Designing a nanobody against an actinomycete RNA methyltransferase

An arginine stands out on one strand of this RNA methyltransferase from Actinomycetes, its positive charge set between a leucine and a valine. Nearby, a helix presents a proline and several alanines.

The target sequence, possibly one domain of the enzyme: MVVLDPPRAGAGRKTVEHLSSLGARRIAYVACDPAALARDLAYFRDGGYRVRTLRVFDLFPMTHHVECVAILEPAEKGR

The starting nanobody: QVQLVESGGGLVQAGGSLRLSCAASGSISSIDLFGWYRQAPGKQRDFLAVIDIDGYEGYADSVKGRFTISRDNAKNTAYLQMNSLKVEDTAVYYCAAITIRPGLTLYWGQGTQVTVSS

Here is the predicted structure of the unmutated complex.
Amino acid sequence: MVVLDPPRAGAGRKTVEHLSSLGARRIAYVACDPAALARDLAYFRDGGYRVRTLRVFDLFPMTHHVECVAILEPAEKGR
Amino acid sequence: QVQLVESGGGLVQAGGSLRLSCAASGSISSIDLFGWYRQAPGKQRDFLAVIDIDGYEGYADSVKGRFTISRDNAKNTAYLQMNSLKVEDTAVYYCAAITIRPGLTLYWGQGTQVTVSS
């Protein structure tokens, strides 16, 4: 499992390509803004990943921030 | 595909309350996240609240304690209860929805105006 908590600008295409080259089988992408998350996840789809789950968590209770967490997995043709 | 229609906006006095609704329709099985945003004139669209399919909620600091998001999965509808409204809450309020099946898609509603007068 690889965990990403990228800065406001997002992970970017090159980061996604690097993670894909390492053969990551599960990626956790953490963001506080659902719309920005959706934009960034398009790069992962281009990199051959799909979204397995998308849920809201309280990962940092001391800051009172809530995080959207996407669990990504390699996309499989025909499945 | 998916259409989002916001309703419940209008004119309200400061200190008052409004409840917004966002009805999702079209070719969908379920909405994974609903979100509420707002945009005041001359400003960028601001995130307010999010709710996942299991009902877990998240809020921006600016509205925490005053706004409550909820959803009715049977109706594919999200709600925003807004209490203790302030003049600075005046904006167009937008609903957003994210689906992950068959693939990741973000949908936006047309917006509903909320005007808070003193």

Residues are numbered sequentially along each chain, not by an antibody scheme. Every structure and every effect on binding described here comes from computation rather than experiment.

At the start, the binder's framework residues Y37, F47 and W108 meet target D33, P34 and A35, where the helix begins. Its CDR3 loop follows that helix and reaches target L54, which CDR1 also touches, while CDR2 lies against target R55 and V56. All edits are in the binder, and each step is compared with the best design so far.

1. What happens with E57A+Y59A+I98L? Predicted affinity rises, and all three edits carry forward. In CDR3, I98 lies against target P34 and L54, whereas L98 meets A38 and L54. The two CDR2 positions only graze the target before and after. Leucine's different branching may suit the helix, but its effect cannot be separated from that of the alanines.

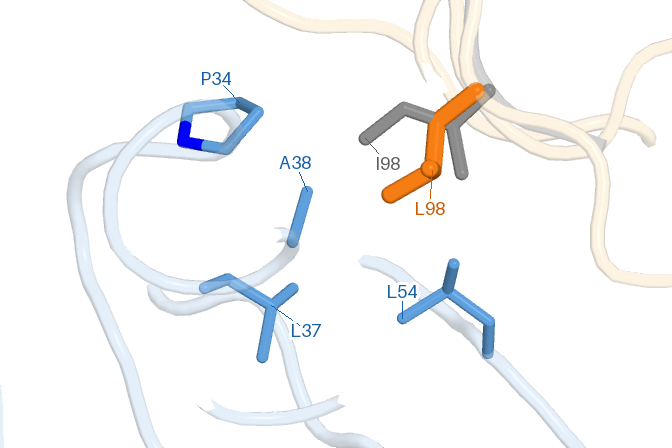
I98L beside target P34, A38 and L54, with the old side chain gray, the new one orange and target residues blue. Dashes in these pictures mark polar contacts in a single prediction; the text follows the consensus of the predictions, so the two can differ.

2. How does L33I+D52L fare? It scores far below the best design so far and is dropped. In CDR1, L33 contacts target L54 and C68; in CDR2, D52 rests against target R55 and hydrogen-bonds to the backbone of V56. The variant cannot be placed reliably. A leucine side chain cannot make that hydrogen bond, although either edit could be responsible.

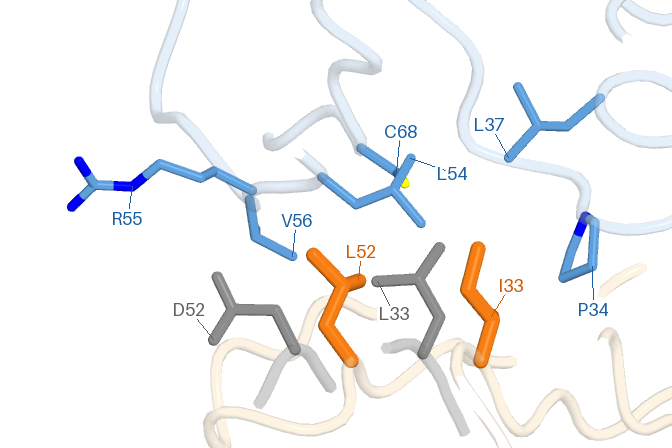
D52L and L33I near target L54, R55, V56 and C68.

3. What does I53S+Y56P do in CDR2? It is predicted to destabilize the complex greatly and is discarded. I53 only brushes target R55, as Y56 does target V56, so these contacts hardly explain why the variant has no dependable binding position. Proline may distort the loop, or I53 may help support it.

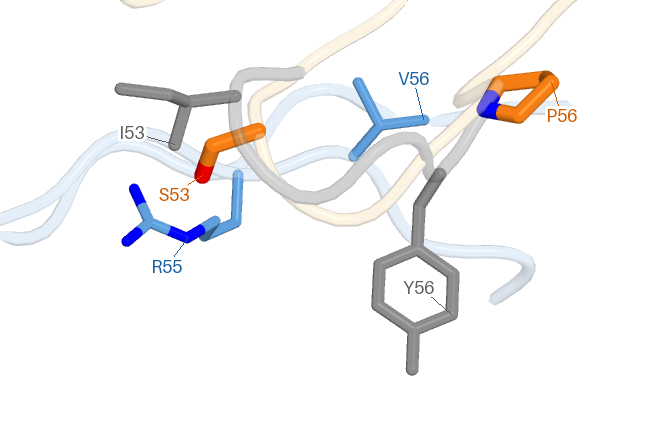
Y56P and I53S laid onto the earlier design's pose, beside target R55 and V56.

4. And Y56F alone? Predicted affinity is about unchanged, and tyrosine stays. Either ring makes only glancing contact with target V56, which suggests that the hydroxyl adds little here.

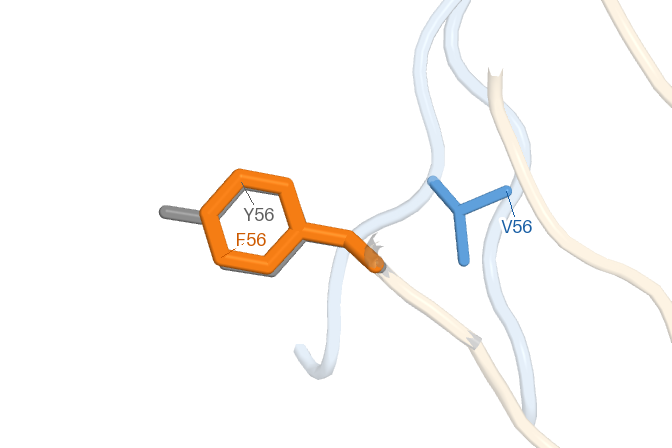
Y56F next to target V56.

5. What follows from R101K+L106F in CDR3? The pair is predicted to strengthen binding and is kept. R101 hydrogen-bonds to the backbone of target R52, while K101 has no lasting contact. F106 retains leucine's contacts with target A35 and A38 and adds P34. Elsewhere, binder Y56 gains contact with target R55 and binder K64 forms a salt bridge with target D58, while binder L98 leaves target L54. A broad ring plausibly covers the helix's small side chains well, though this step does not isolate it.

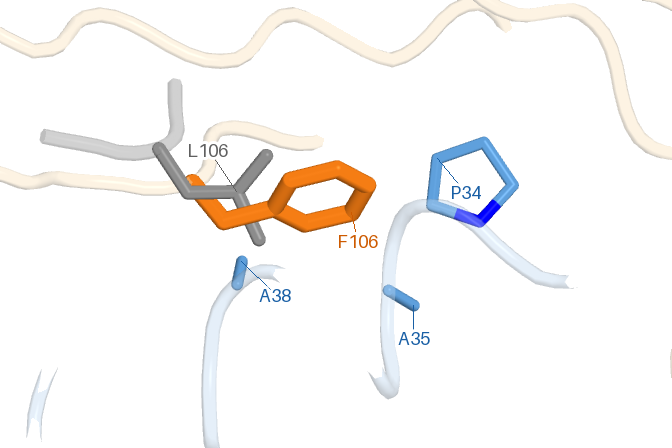
L106F beside target P34, A35 and A38.

6. Where does D32W in CDR1 lead? Predicted affinity falls sharply, so aspartate stays. D32 scarcely reaches target L54, and the tryptophan variant yields no trustworthy arrangement. The bulky ring may not fit, or the loop may need aspartate; the contacts do not settle which.

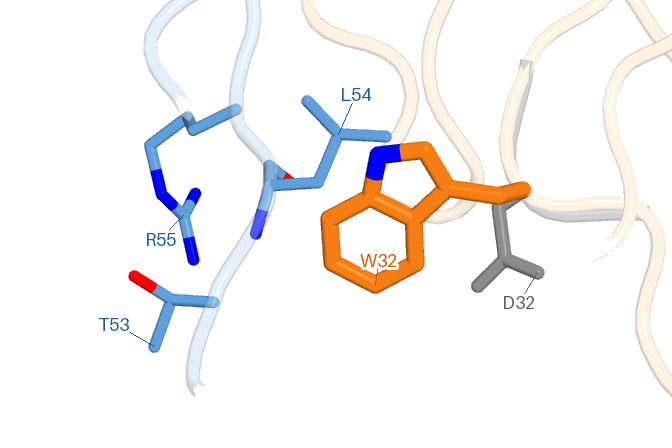
D32W laid onto the earlier design's pose, near target T53, L54 and R55.

7. What comes of V50W+Y56I+I100F? This variant is predicted to bind far worse and is set aside. Beforehand, V50 in CDR2 sits against target P34, V56 and C68, Y56 against target R55 and V56, and I100 in CDR3 against target V51 and L54. Afterwards, the binder's placement is uncertain. Large rings at two already packed positions may crowd the interface, but no single edit can be blamed.

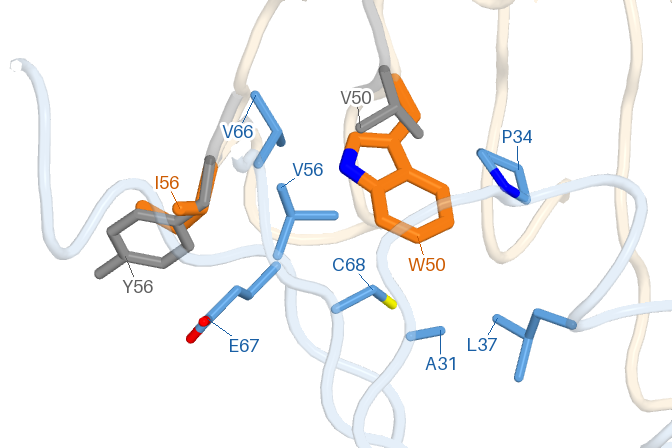
V50W and Y56I among target P34, V56, V66 and C68.

8. How does the complex respond to L33Q? The edit is predicted to destabilize it severely, and leucine remains. L33 touches target L54, one hydrocarbon side chain against another, while the glutamine variant has no well-defined fit. Since this edit comes alone, a fair inference is that a polar amide suits this oily spot poorly.

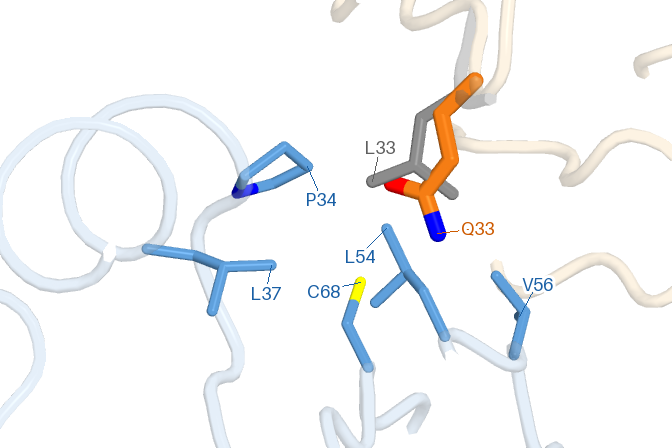
L33Q laid onto the earlier design's pose, near target L54, V56 and C68.

9. What about V50L, which adds one carbon? It scores far below the best design so far and is not kept. L50 still meets target P34 and V56 but loses C68, which binder L33 now touches instead. Both side chains are hydrophobic, so size or shape is the likely problem.

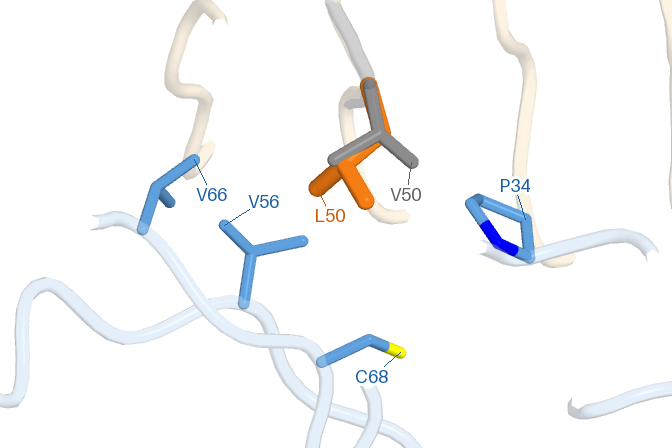
V50L among target P34, V56, V66 and C68.

10. How does V50I+G58S compare? It is predicted to weaken binding greatly and is dropped. I50 also keeps target P34 and V56 while ceding C68 to binder L33. In CDR2, S58 rests on target V66, which glycine only skims, and binder K64 loses contact with target H64. The repeated pattern suggests that position 50 has room for little more than valine, although serine may contribute.

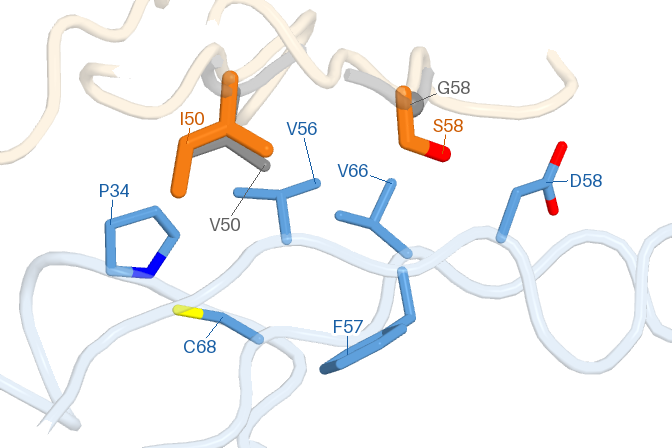
V50I and G58S near target P34, V56, V66 and C68.

11. What is the effect of D52E+F106L? Predicted affinity falls steeply, and neither edit is retained. The variant cannot be positioned with confidence. Glutamate keeps the charge of D52, but its extra length may spoil the hydrogen bond to the backbone of target V56. F106L also removes the ring lying over target P34, A35 and A38, so the cause remains open.

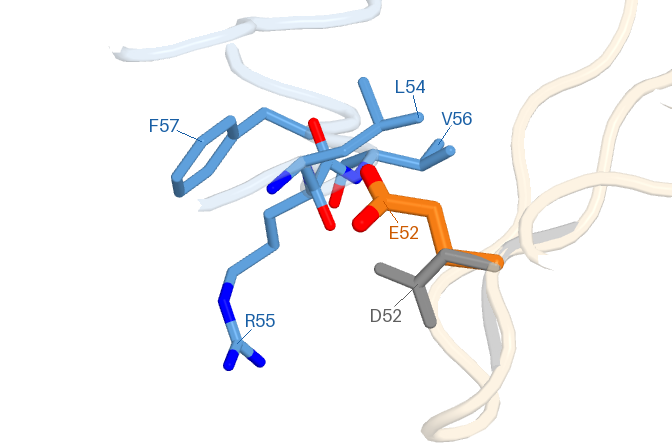
D52E laid onto the earlier design's pose, beside target L54, R55 and V56.

12. How does I100F+L104D turn out in CDR3? It is predicted to bind much worse and is discarded. I100 contacts target V51 and L54, and L104 contacts target L41 and A42; their replacements have no reliable placement. Burying a charge against that nonpolar part of the helix is probably costly, and phenylalanine may be too bulky at 100.

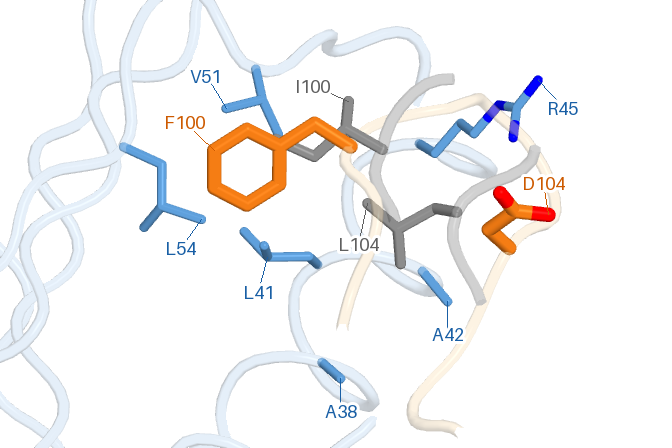
I100F and L104D laid onto the earlier design's pose, near target L41, A42, V51 and L54.

13. What does D52P+G58N bring? The pair is predicted to weaken binding substantially and is left behind. P52 still touches target V56 but loses the backbone hydrogen bond and the contact with R55. Binder Y56 also parts from target R55, while N58 settles against target V66. The lost contacts along the strand are a plausible cause, though replacing glycine may matter too.

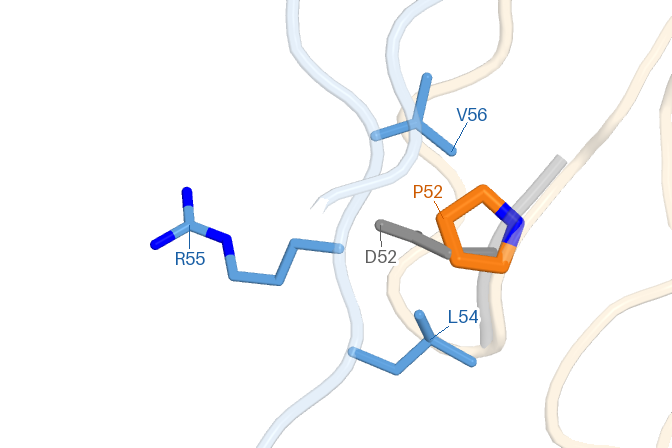
D52P beside target L54, R55 and V56.

14. And D52L+D54G+F106L? It scores far below the best design so far, which stands. No convincing arrangement emerges. The edits remove the hydrogen bond from D52 to target V56, the salt bridge from D54 to target R55, and the ring on the target helix, so their individual costs are unknown.

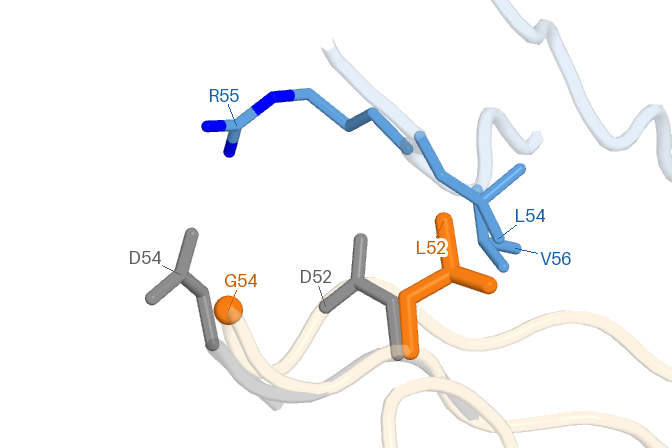
D52L and D54G laid onto the earlier design's pose, beside target L54, R55 and V56.

15. What does D54V do by itself? Predicted affinity holds about level, and aspartate stays. This CDR2 position trades its salt bridge with target R55 for packing against the same residue. Charge pairs exposed to water often contribute little, and valine's contact may make up for whatever is lost.

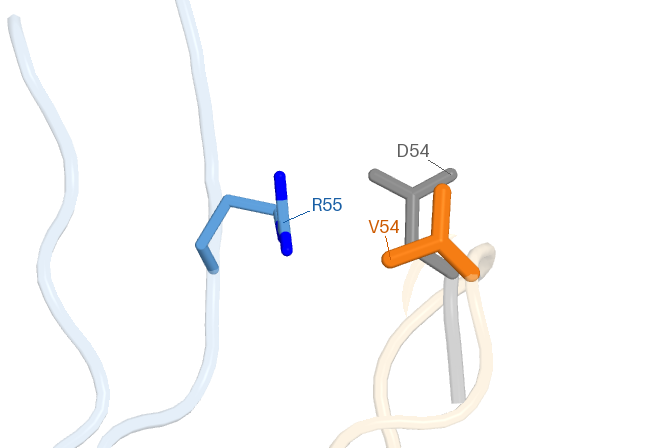
D54V next to target R55.

16. How does L104P fare? It is predicted to stabilize the complex and carries forward. L104 meets target L41 and A42, whereas P104 meets L41 and R45, farther along the helix. Proline keeps a nonpolar surface while restricting the backbone, so it may both fit the helix and hold CDR3 in a suitable shape.

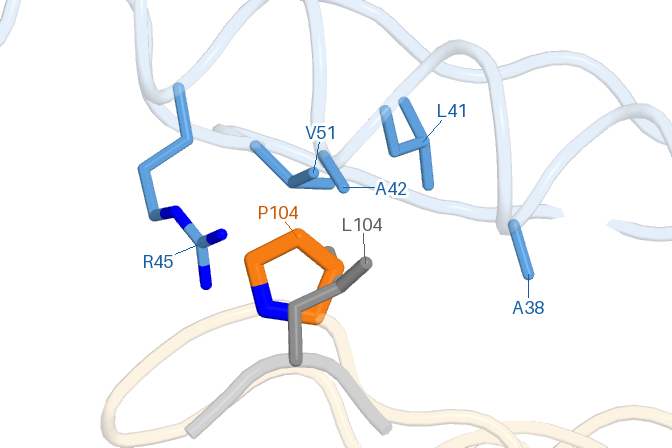
L104P beside target L41, A42 and R45.

17. What happens with I100V+P104L? Predicted affinity falls, and both edits are dropped. The shorter V100 keeps target V51 but loses L54, and L104 shifts from target R45 back to A42. A salt bridge from binder D52 to target R55, present in the best design so far, also disappears. Undoing step 16 probably accounts for some of the decline, and valine's share is unclear.

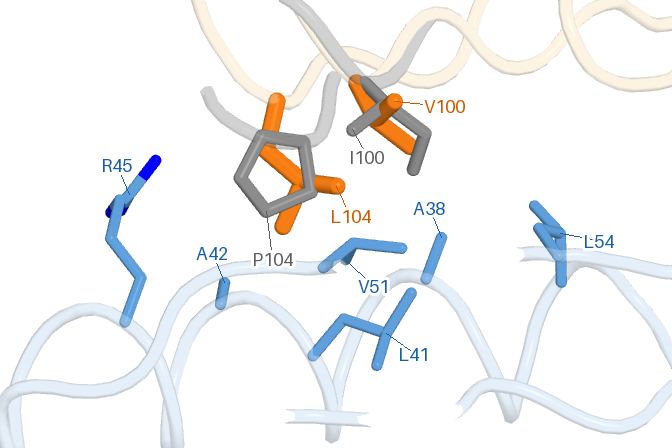
P104L and I100V near target L41, R45, V51 and L54.

18. Where does F34M+Y56G+K101R leave the design? It scores about the same and is not adopted. Binder positions 34 in CDR1 and 101 in CDR3 make no steady target contact either way. Y56 lies against target R55 and V56, while G56 only grazes V56. Binder L98 regains target L54 as binder I100 loses it, binder V50 loses target C68, and binder D52 loses its salt bridge. These shifts do not explain the level result, but the ring at 56 seems dispensable in this combination.

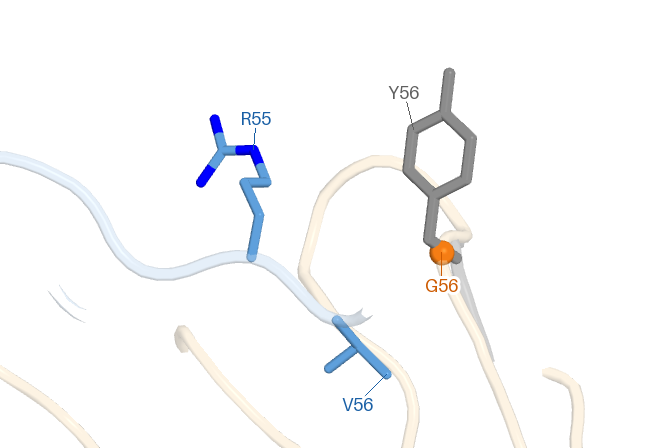
Y56G beside target R55 and V56.

The best design overall comes from step 16. It carries E57A+Y59A+I98L+R101K+L104P+L106F and is predicted to bind far better than the start, with a confidently modelled interface.

Its sequence: QVQLVESGGGLVQAGGSLRLSCAASGSISSIDLFGWYRQAPGKQRDFLAVIDIDGYAGAADSVKGRFTISRDNAKNTAYLQMNSLKVEDTAVYYCAALTIKPGPTFYWGQGTQVTVSS

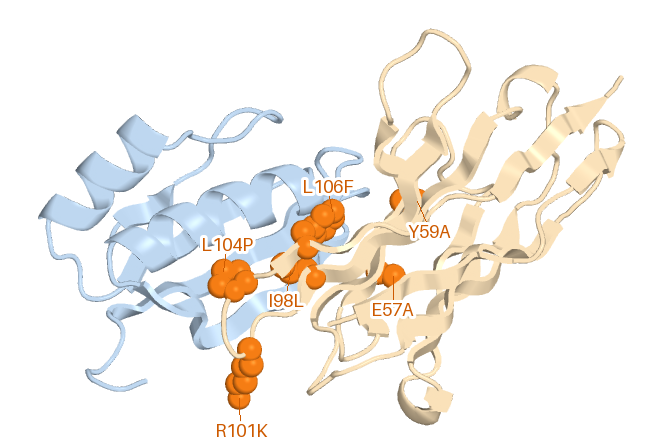
The whole final complex, with the target pale blue, the binder pale orange and side chains that differ from the start as orange spheres.

Along the target helix, the predictions favor nonpolar cover: binder F106 over target P34, A35 and A38, binder L98 on target A38, and binder P104 against target L41 and R45. Of these, only proline's benefit is shown by a single edit. Binder Y37, F47 and W108 hold the start of the helix, and binder K64 pairs with target D58, but none of these framework residues is tested.

Along the target strands, the predictions favor closely fitted aliphatic side chains: valine at binder position 50, leucine at 33 and probably isoleucine at 100. They also favor keeping binder D52, whose short acidic side chain reaches both target R55 and the backbone of V56, although every replacement comes with other edits. Binder positions 54 and 56 appear more tolerant, accepting valine and phenylalanine respectively.

The predictions argue against enlarging binder V50, making L33 polar or putting tryptophan at 32. Less certainly, because the edits come in combinations, they also disfavor a negative charge at 104, phenylalanine at 100, proline at 56 and replacing the glycine at 58.